# Shaping a nanobody against an acidic site on isochorismatase

An acidic protein surface poses a problem of desolvation. Its carboxylates are well hydrated, and a binder that covers them must repay the cost of displacing that water while also fitting the nonpolar groups between them. The site considered here, on the bacterial isochorismatase of the enterobactin siderophore pathway, presented such a mixture across helices and loops.

Target sequence: MSEIPGTKEELRALIAEKLEIDPGEIADDDDLIEWGLNSVTTMGLAGRWRRAGLDVDAKTLVRNVTVNGWWALLAAA

Starting nanobody: QVQLQESGGGLVQAGGSLRLSCAASGNLEGLFSMGWYRQAPGKEREFVASIRWDGKTNYADSVKGRFTISRDNAKNTVYLQMNSLKPEDTAVYYCAVLRREPGVGGPLEKYWGQGTQVTVSS

The predicted pose of the binder on its target:
């Protein structure tokens, strides 16, 4: 049921979990690639979110790799 | 192998100030950030502040405007200036370092100091 984050804070926590860091360590505009987020993880999340009904393209996610960028996409969908 | 040595903790009255220091030594190749966490009795360890290799800082909302993190690159030492201290700031403060092993991909590795006690009396 909560496959898709409903708040920016939930999205940050999910990303932090994948990176194995505390959510407070990443700023909203930090480049998540610098933090170690890889394309396999990103594509997996995109696929999970599409299966849950979110119209989000994996290519768009890999071009906007920040908490703010991803939240803007999730909130708009 | 990263060794972290904290100092500067102590007892201070509410409204007072303290400055914590953390000196890092050992293998610092791939150093990504240095920062501070704290743990009050009966609570989970929480993020306080960090400073990245490029100088970018981040703070927990509860300390913004009161605490300032800075770094002396020549000494691999990070400082936490804590102003306008409140009894709620009482905790053991831990230095943390994130680094990525050179030549190895993957997530950042975290290293912890021993902790230094900060006690703020009302």
């Amino acid at each position: 049921m909560s496959e898709i984050p409903g708040t920016k804070e939930e999205l940050r926590a999910l990303i932090a979990e994948k990176l194995e860091i505390d959510p407070g360590e990443i700023a909203d505009d930090d480049d998540l690639i610098e933090w170690g987020l890889n394309s396999v993880t990103t594509m997996g999340l995109a696929g999970r979110w599409r299966r849950a009904g979110l119209d989000v393209d994996a290519k768009t996610l890999v071009r906007n790799v920040t908490v703010n960028g991803w939240w803007a996409l999730l909130a708009a969908a | 192998q990263v060794q972290l040595q904290e100092s500067g903790g102590g007892l201070v009255q509410a409204g007072g100030s303290l400055r914590l220091s953390c000196a890092a030594s050992g293998n610092l190749e791939g150093l990504f950030s240095m920062g501070w966490y704290r743990q009050a009795p009966g609570k989970e360890r929480e993020f306080v502040a960090s400073i990245r290799w490029d100088g970018k800082t981040n703070y927990a909302d509860s300390v913004k405007g009161r605490f300032t993190i800075s770094r002396d690159n020549a000494k691999n030492t990070v400082y936490l200036q804590m102003n306008s201290l409140k009894p709620e700031d009482t905790a053991v403060y831990y230095c943390a370092v994130l680094r990525r092993e050179p030549g190895v991909g993957g997530p950042l590795e975290k290293y912890w100091g021993q902790g230094t006690q900060v006690t703020v009396s009302s």

All structures were computed, and each outcome reflects a prediction about the interface rather than a measured affinity. At each step, a script applied mutations to the running best, and the variant was compared with it. Residues are numbered sequentially along each chain, without an antibody numbering scheme.

## 1. L98R/G106P

The CDR3 mutations L98R/G106P improved predicted binding, and the variant became the running best. The starting nanobody could not be placed reliably on the target. Now binder R98 lay against target I21 and E25, forming a salt bridge with the latter, while binder P106 rested on target G36. Charge pairing and a stiffer loop may both have contributed.

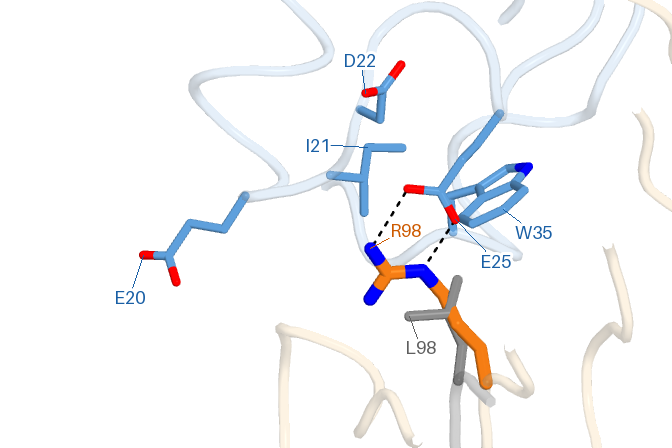
L98R near target I21, E25 and W35, with the old side chain in gray, the new one in orange and target residues in blue. Throughout, dashed lines are the polar contacts of just the one model drawn; the description keeps to bonds found in a majority of the models.

## 2. N58F/R99L/P107I

The calculation strongly disfavored N58F/R99L/P107I. Binder N58 had hydrogen-bonded to the backbone of target G24 and E25 and touched A27, while binder P107 had met target E20 and binder R99 had no lasting partner. The variant had no dependable binding geometry. Lost hydrogen bonds, reduced positive charge and a looser CDR3 could not be separated as causes.

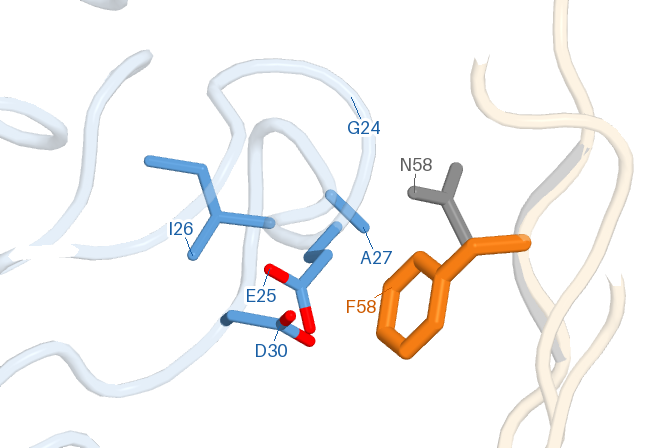
N58F superposed on the earlier pose, beside target G24, E25 and A27.

## 3. R98I/L108V/K110R

R98I/L108V/K110R was expected to hurt. Binder R98 and K110 had both formed salt bridges with target E25, and binder L108 had leaned on target W35. The variant's placement became uncertain, plausibly because isoleucine could not pair with a carboxylate and valine had less reach toward the indole.

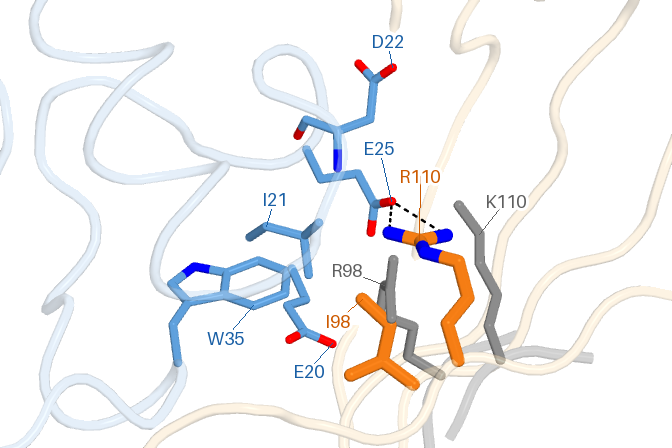
R98I and K110R near target I21, D22, E25 and W35.

## 4. N58F/V104L/P107I

Predicted binding was reduced by N58F/V104L/P107I. As in step 2, the mutations removed the binder asparagine that bonded to the target backbone and the proline beside target E20, and no clear docking remained. Binder V104 had made no persistent contact. The shared N58F/P107I pair appeared poorly tolerated in this background, although neither mutation was tested alone.

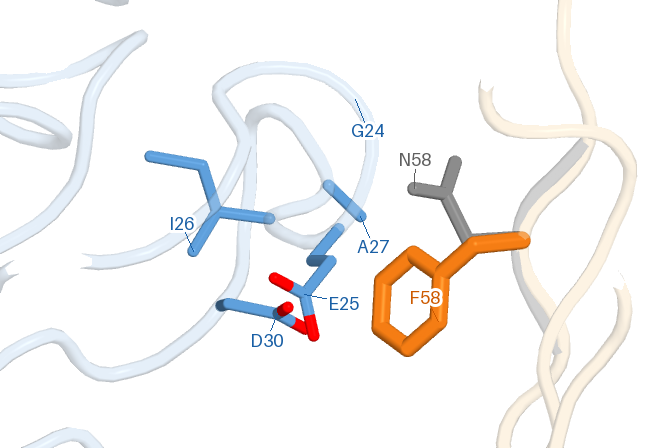
N58F overlaid on the earlier pose, with target G24 through A27 and D30.

## 5. R52M/K56Q/L108F

With R52M/K56Q/L108F, predicted binding fell sharply. In CDR2, R52 had formed salt bridges with target D30 and E34, and K56 with target D30. Methionine and glutamine kept some length but no charge, which may explain why the nanobody lost its defined position. The bulkier binder F108, replacing a leucine against target W35, could also have contributed.

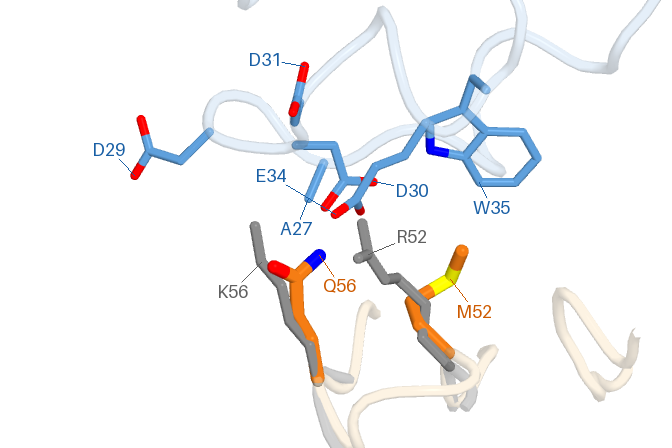
R52M and K56Q superposed on the earlier pose, near target D29, D30 and E34.

## 6. F32R/R98P/K110G

F32R/R98P/K110G was heavily disfavored. It removed both binder side chains that had formed salt bridges with target E25, along with the CDR1 ring that had covered target E34 and W35. No reliable complex emerged, suggesting that a new arginine elsewhere could not compensate. Proline and glycine may also have altered the CDR3 backbone.

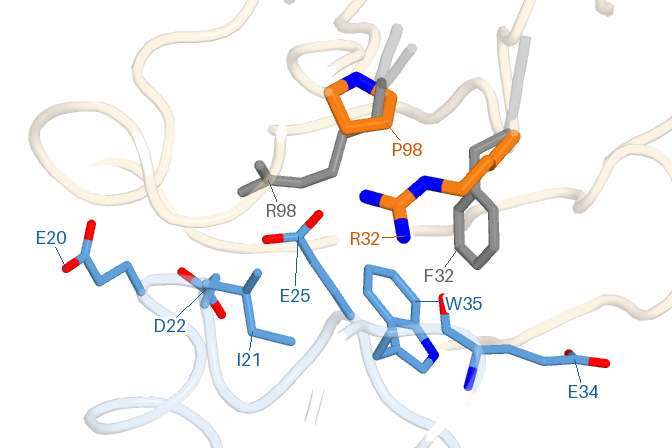
R98P and F32R overlaid on the earlier pose, near target E25, E34 and W35.

## 7. S50M/R52Q/R98K

The combination S50M/R52Q/R98K was expected to hurt considerably. Binder S50 had only grazed target E25, whereas binder R52 and R98 had paired with target carboxylates. Glutamine removed one charge, and lysine kept the other without arginine's broad guanidinium group. Either change, or the larger methionine, might account for the variant's unresolved placement.

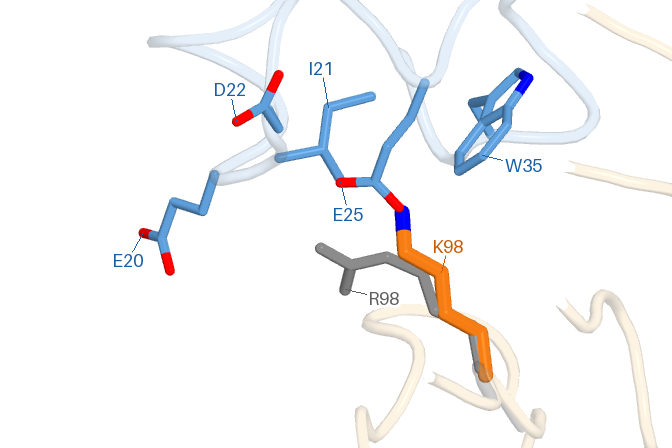
R98K superposed on the earlier pose, beside target I21 and E25.

## 8. K56D/P106R/L108Y

K56D/P106R/L108Y greatly reduced predicted binding. Binder K56 had paired with target D30, so aspartate probably turned an attraction into a repulsion. Binder P106 and L108, previously against target G36 and W35 respectively, gave way to larger, more polar residues. The variant could not be docked with confidence.

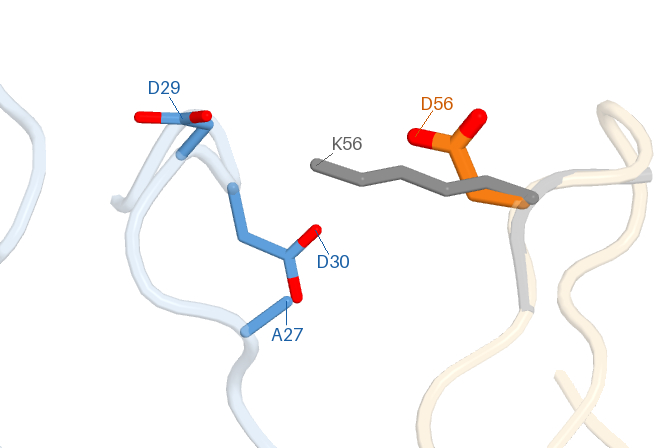
K56D overlaid on the earlier pose, near target A27, D29 and D30.

## 9. P107I/E109Q/K110R

P107I/E109Q/K110R was favored by the calculation and carried forward. Binder I107 reached target L19 as well as E20, and binder R110 formed salt bridges with target D22 and E25, where lysine had reached only E25. Binder position 109 remained without a steady partner, although removing its negative charge may have suited the acidic surface. P107I and K110R had both appeared in disfavored variants, showing how accompanying mutations can change a verdict.

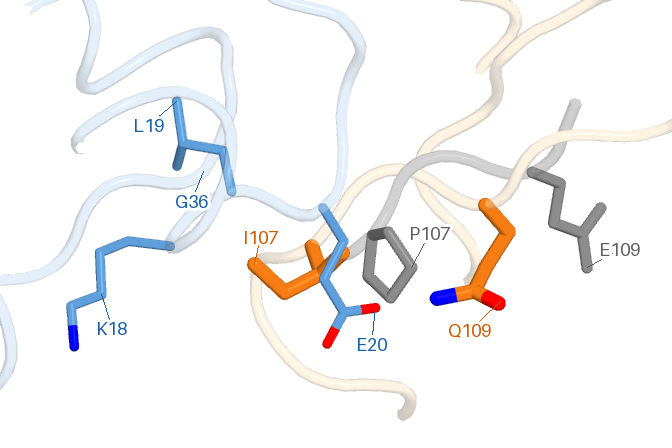
P107I and E109Q with target K18, L19, E20 and G36.

## 10. R98H/P106L

A large drop in predicted binding followed R98H/P106L. Binder R98 had combined a salt bridge to target E25, contact with I21 and a hydrogen bond to the E20 backbone. Histidine, shorter and mostly neutral, was unlikely to do all three. The binder also lost its proline against target G36, and its orientation became uncertain.

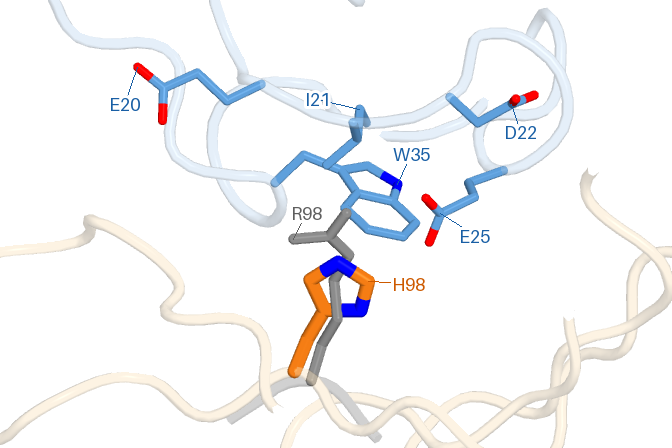
R98H near target E20, I21 and E25.

## 11. R52S/R98Y

R52S/R98Y was strongly disfavored. The two binder arginines had together engaged target E25, D30 and E34, and no convincing complex was predicted without them. Serine and tyrosine can donate hydrogen bonds, but their neutral hydroxyls were presumably poor substitutes for charged groups here.

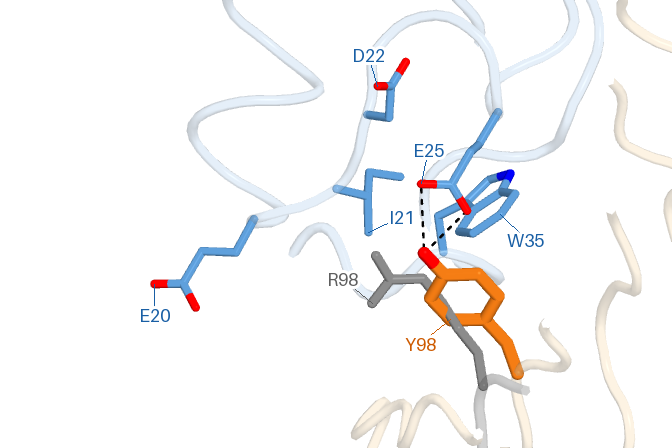
R98Y beside target E20, I21, E25 and W35.

## 12. D54S/N58F/V104L

D54S/N58F/V104L greatly improved predicted binding and gave the new running best. Binder F58 exchanged asparagine's hydrogen bonds for nonpolar contact with target I26 and A27, while binder positions 54 and 104 still lacked steady partners. The nanobody also shifted. Its R98 gained contact with target W35, its F47 moved from target G24 to D22, and its R52 bonded to the target E25 backbone. Binder R52 and F32 both let go of target E34.

All the mutations disfavored in step 4 were now present, accompanied by D54S/E109Q/K110R. Their value thus appeared to depend on background, perhaps on the removal of binder carboxylates.

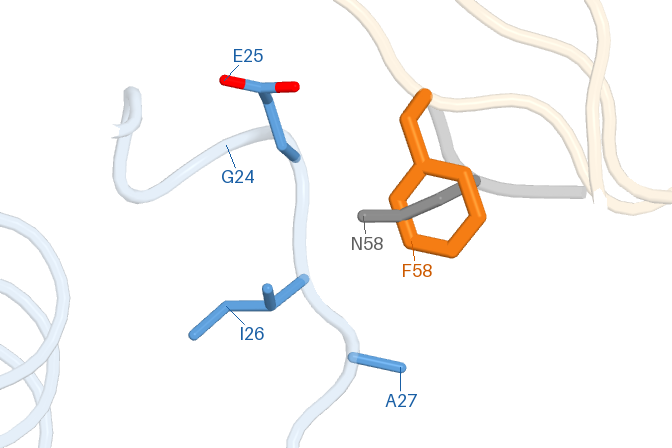
N58F beside target G24, E25, I26 and A27.

## 13. R100D/I107V

The pair R100D/I107V was expected to hurt. Binder R100 had lain along target E34 and formed a salt bridge with it, whereas D100 put a negative charge near that carboxylate. Binder V107 retained isoleucine's contact with target G36, leaving the charge reversal as the likelier cause.

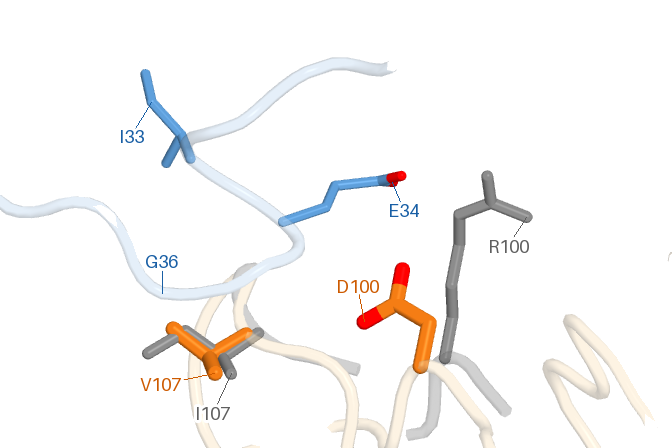
I107V and R100D near target I33, E34 and G36.

## 14. R52N/F58W/R98V

Predicted binding was much reduced by R52N/F58W/R98V. The binder lost the arginines that had paired with target D30 and E25, and its ring against target I26 and A27 was enlarged. No well-defined arrangement survived. The missing salt bridges offered a plausible explanation, although the tryptophan's share could not be isolated.

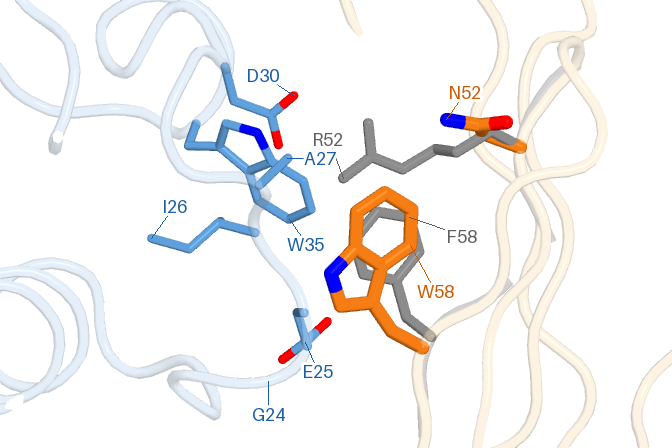
F58W and R52N superposed on the earlier pose, near target E25, I26, A27 and D30.

## 15. F58N/I107P

The double reversion F58N/I107P was markedly disfavored. Binder N58 regained its hydrogen bonds to the target G24 and E25 backbone but lacked contact with I26, and binder P107 only brushed target W35 and G36. Elsewhere, binder K56 gained salt bridges with target D29 and D30, while binder R52 lost its bond to the target backbone. The added polar contacts apparently did not repay the lost packing.

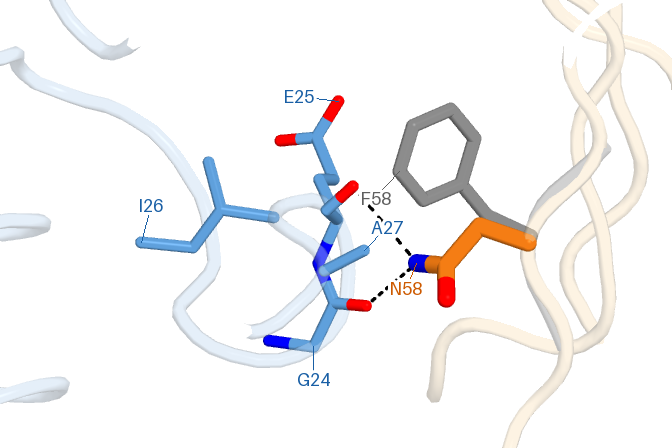
F58N near target G24 through A27, with the old binder overlaid on the new pose.

## 16. F58T/R110N

F58T/R110N lowered predicted binding substantially. Binder T58 touched target E25 instead of I26 and A27, and binder N110 lost what had become a marginal contact with E25. Binder P106 and I107 also came away from target I33 and G36. Since R110 had been so lightly engaged, losing the phenyl ring seemed the more important change.

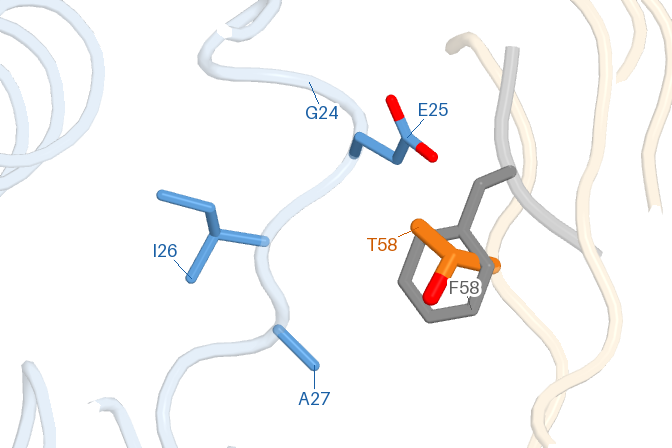
F58T beside target E25, I26 and A27.

## 17. F32T/F58L/R110E

The calculation weighed heavily against F32T/F58L/R110E. The binder gave up one aromatic ring on target W35 and another on I26 and A27, and it acquired a carboxylate at a position that had been near target E25. Poorer packing and charge repulsion could each explain why no trustworthy placement was found.

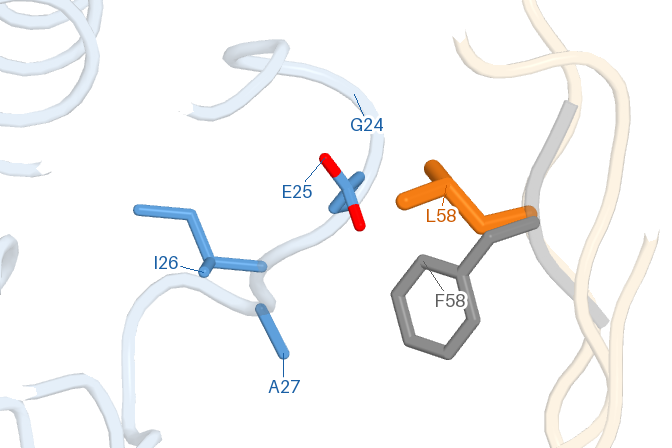
F58L superposed on the earlier pose, with target G24 through A27.

## 18. R52K/F58W/P106M

R52K/F58W/P106M was expected to hurt severely. Binder K52 kept the salt bridge to target D30 but lost the bond to the E25 backbone. Binder W58 covered target E25, I26 and A27 and hydrogen-bonded to the G24 backbone. Binder M106 met target E34 rather than I33, while binder R100 traded its E34 salt bridge for a backbone hydrogen bond. These rearrangements may have outweighed the larger ring's extra contacts.

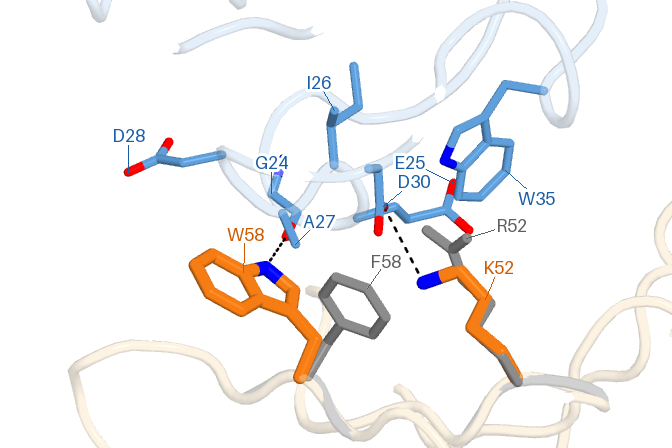
F58W and R52K near target G24 through A27 and D30, with the old binder overlaid on the new pose.

## The best design and what the site favors

The best design came from step 12 and carried D54S/N58F/L98R/V104L/G106P/P107I/E109Q/K110R. Its predicted binding was greatly improved over the start, although the modelled interface was only moderately confident.

Final nanobody: QVQLQESGGGLVQAGGSLRLSCAASGNLEGLFSMGWYRQAPGKEREFVASIRWSGKTFYADSVKGRFTISRDNAKNTVYLQMNSLKPEDTAVYYCAVRRREPGLGPILQRYWGQGTQVTVSS

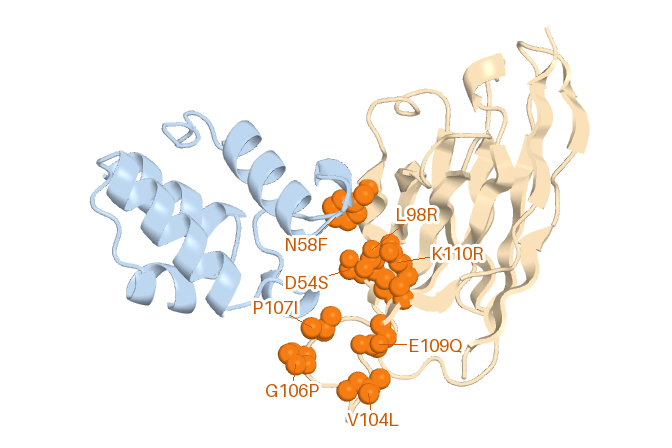
The whole final complex, with the target in pale blue, the binder in pale orange and side chains that differ from the start as orange spheres.

The predictions favored arginines placed against particular carboxylates: binder R98 at target E25, R52 at target D30 and R100 at target E34. Target E25 was a focal point, also receiving a hydrogen bond from framework Y37, contact from framework F47 and a bond to its backbone from binder R52. Every variant that replaced R52 or R98 was disfavored, even with lysine, although each carried other mutations too.

Around these charges, the predictions favored well-fitted nonpolar side chains. Binder F58 covered target I26 and A27, and binder F32 and L108 met target W35, with L108 also making a main-chain hydrogen bond to target E34. Binder P106 and I107 lay on target I33 and G36 respectively. In the final background, phenylalanine at position 58 fared better than variants carrying smaller residues or tryptophan, again without a single-mutation test.

On this computed evidence, a binder should keep both the arginines and the packing around them, and should avoid acidic side chains facing the target's carboxylates, neutral replacements for those arginines, and the exchange of fitted hydrophobic contacts for additional polar ones.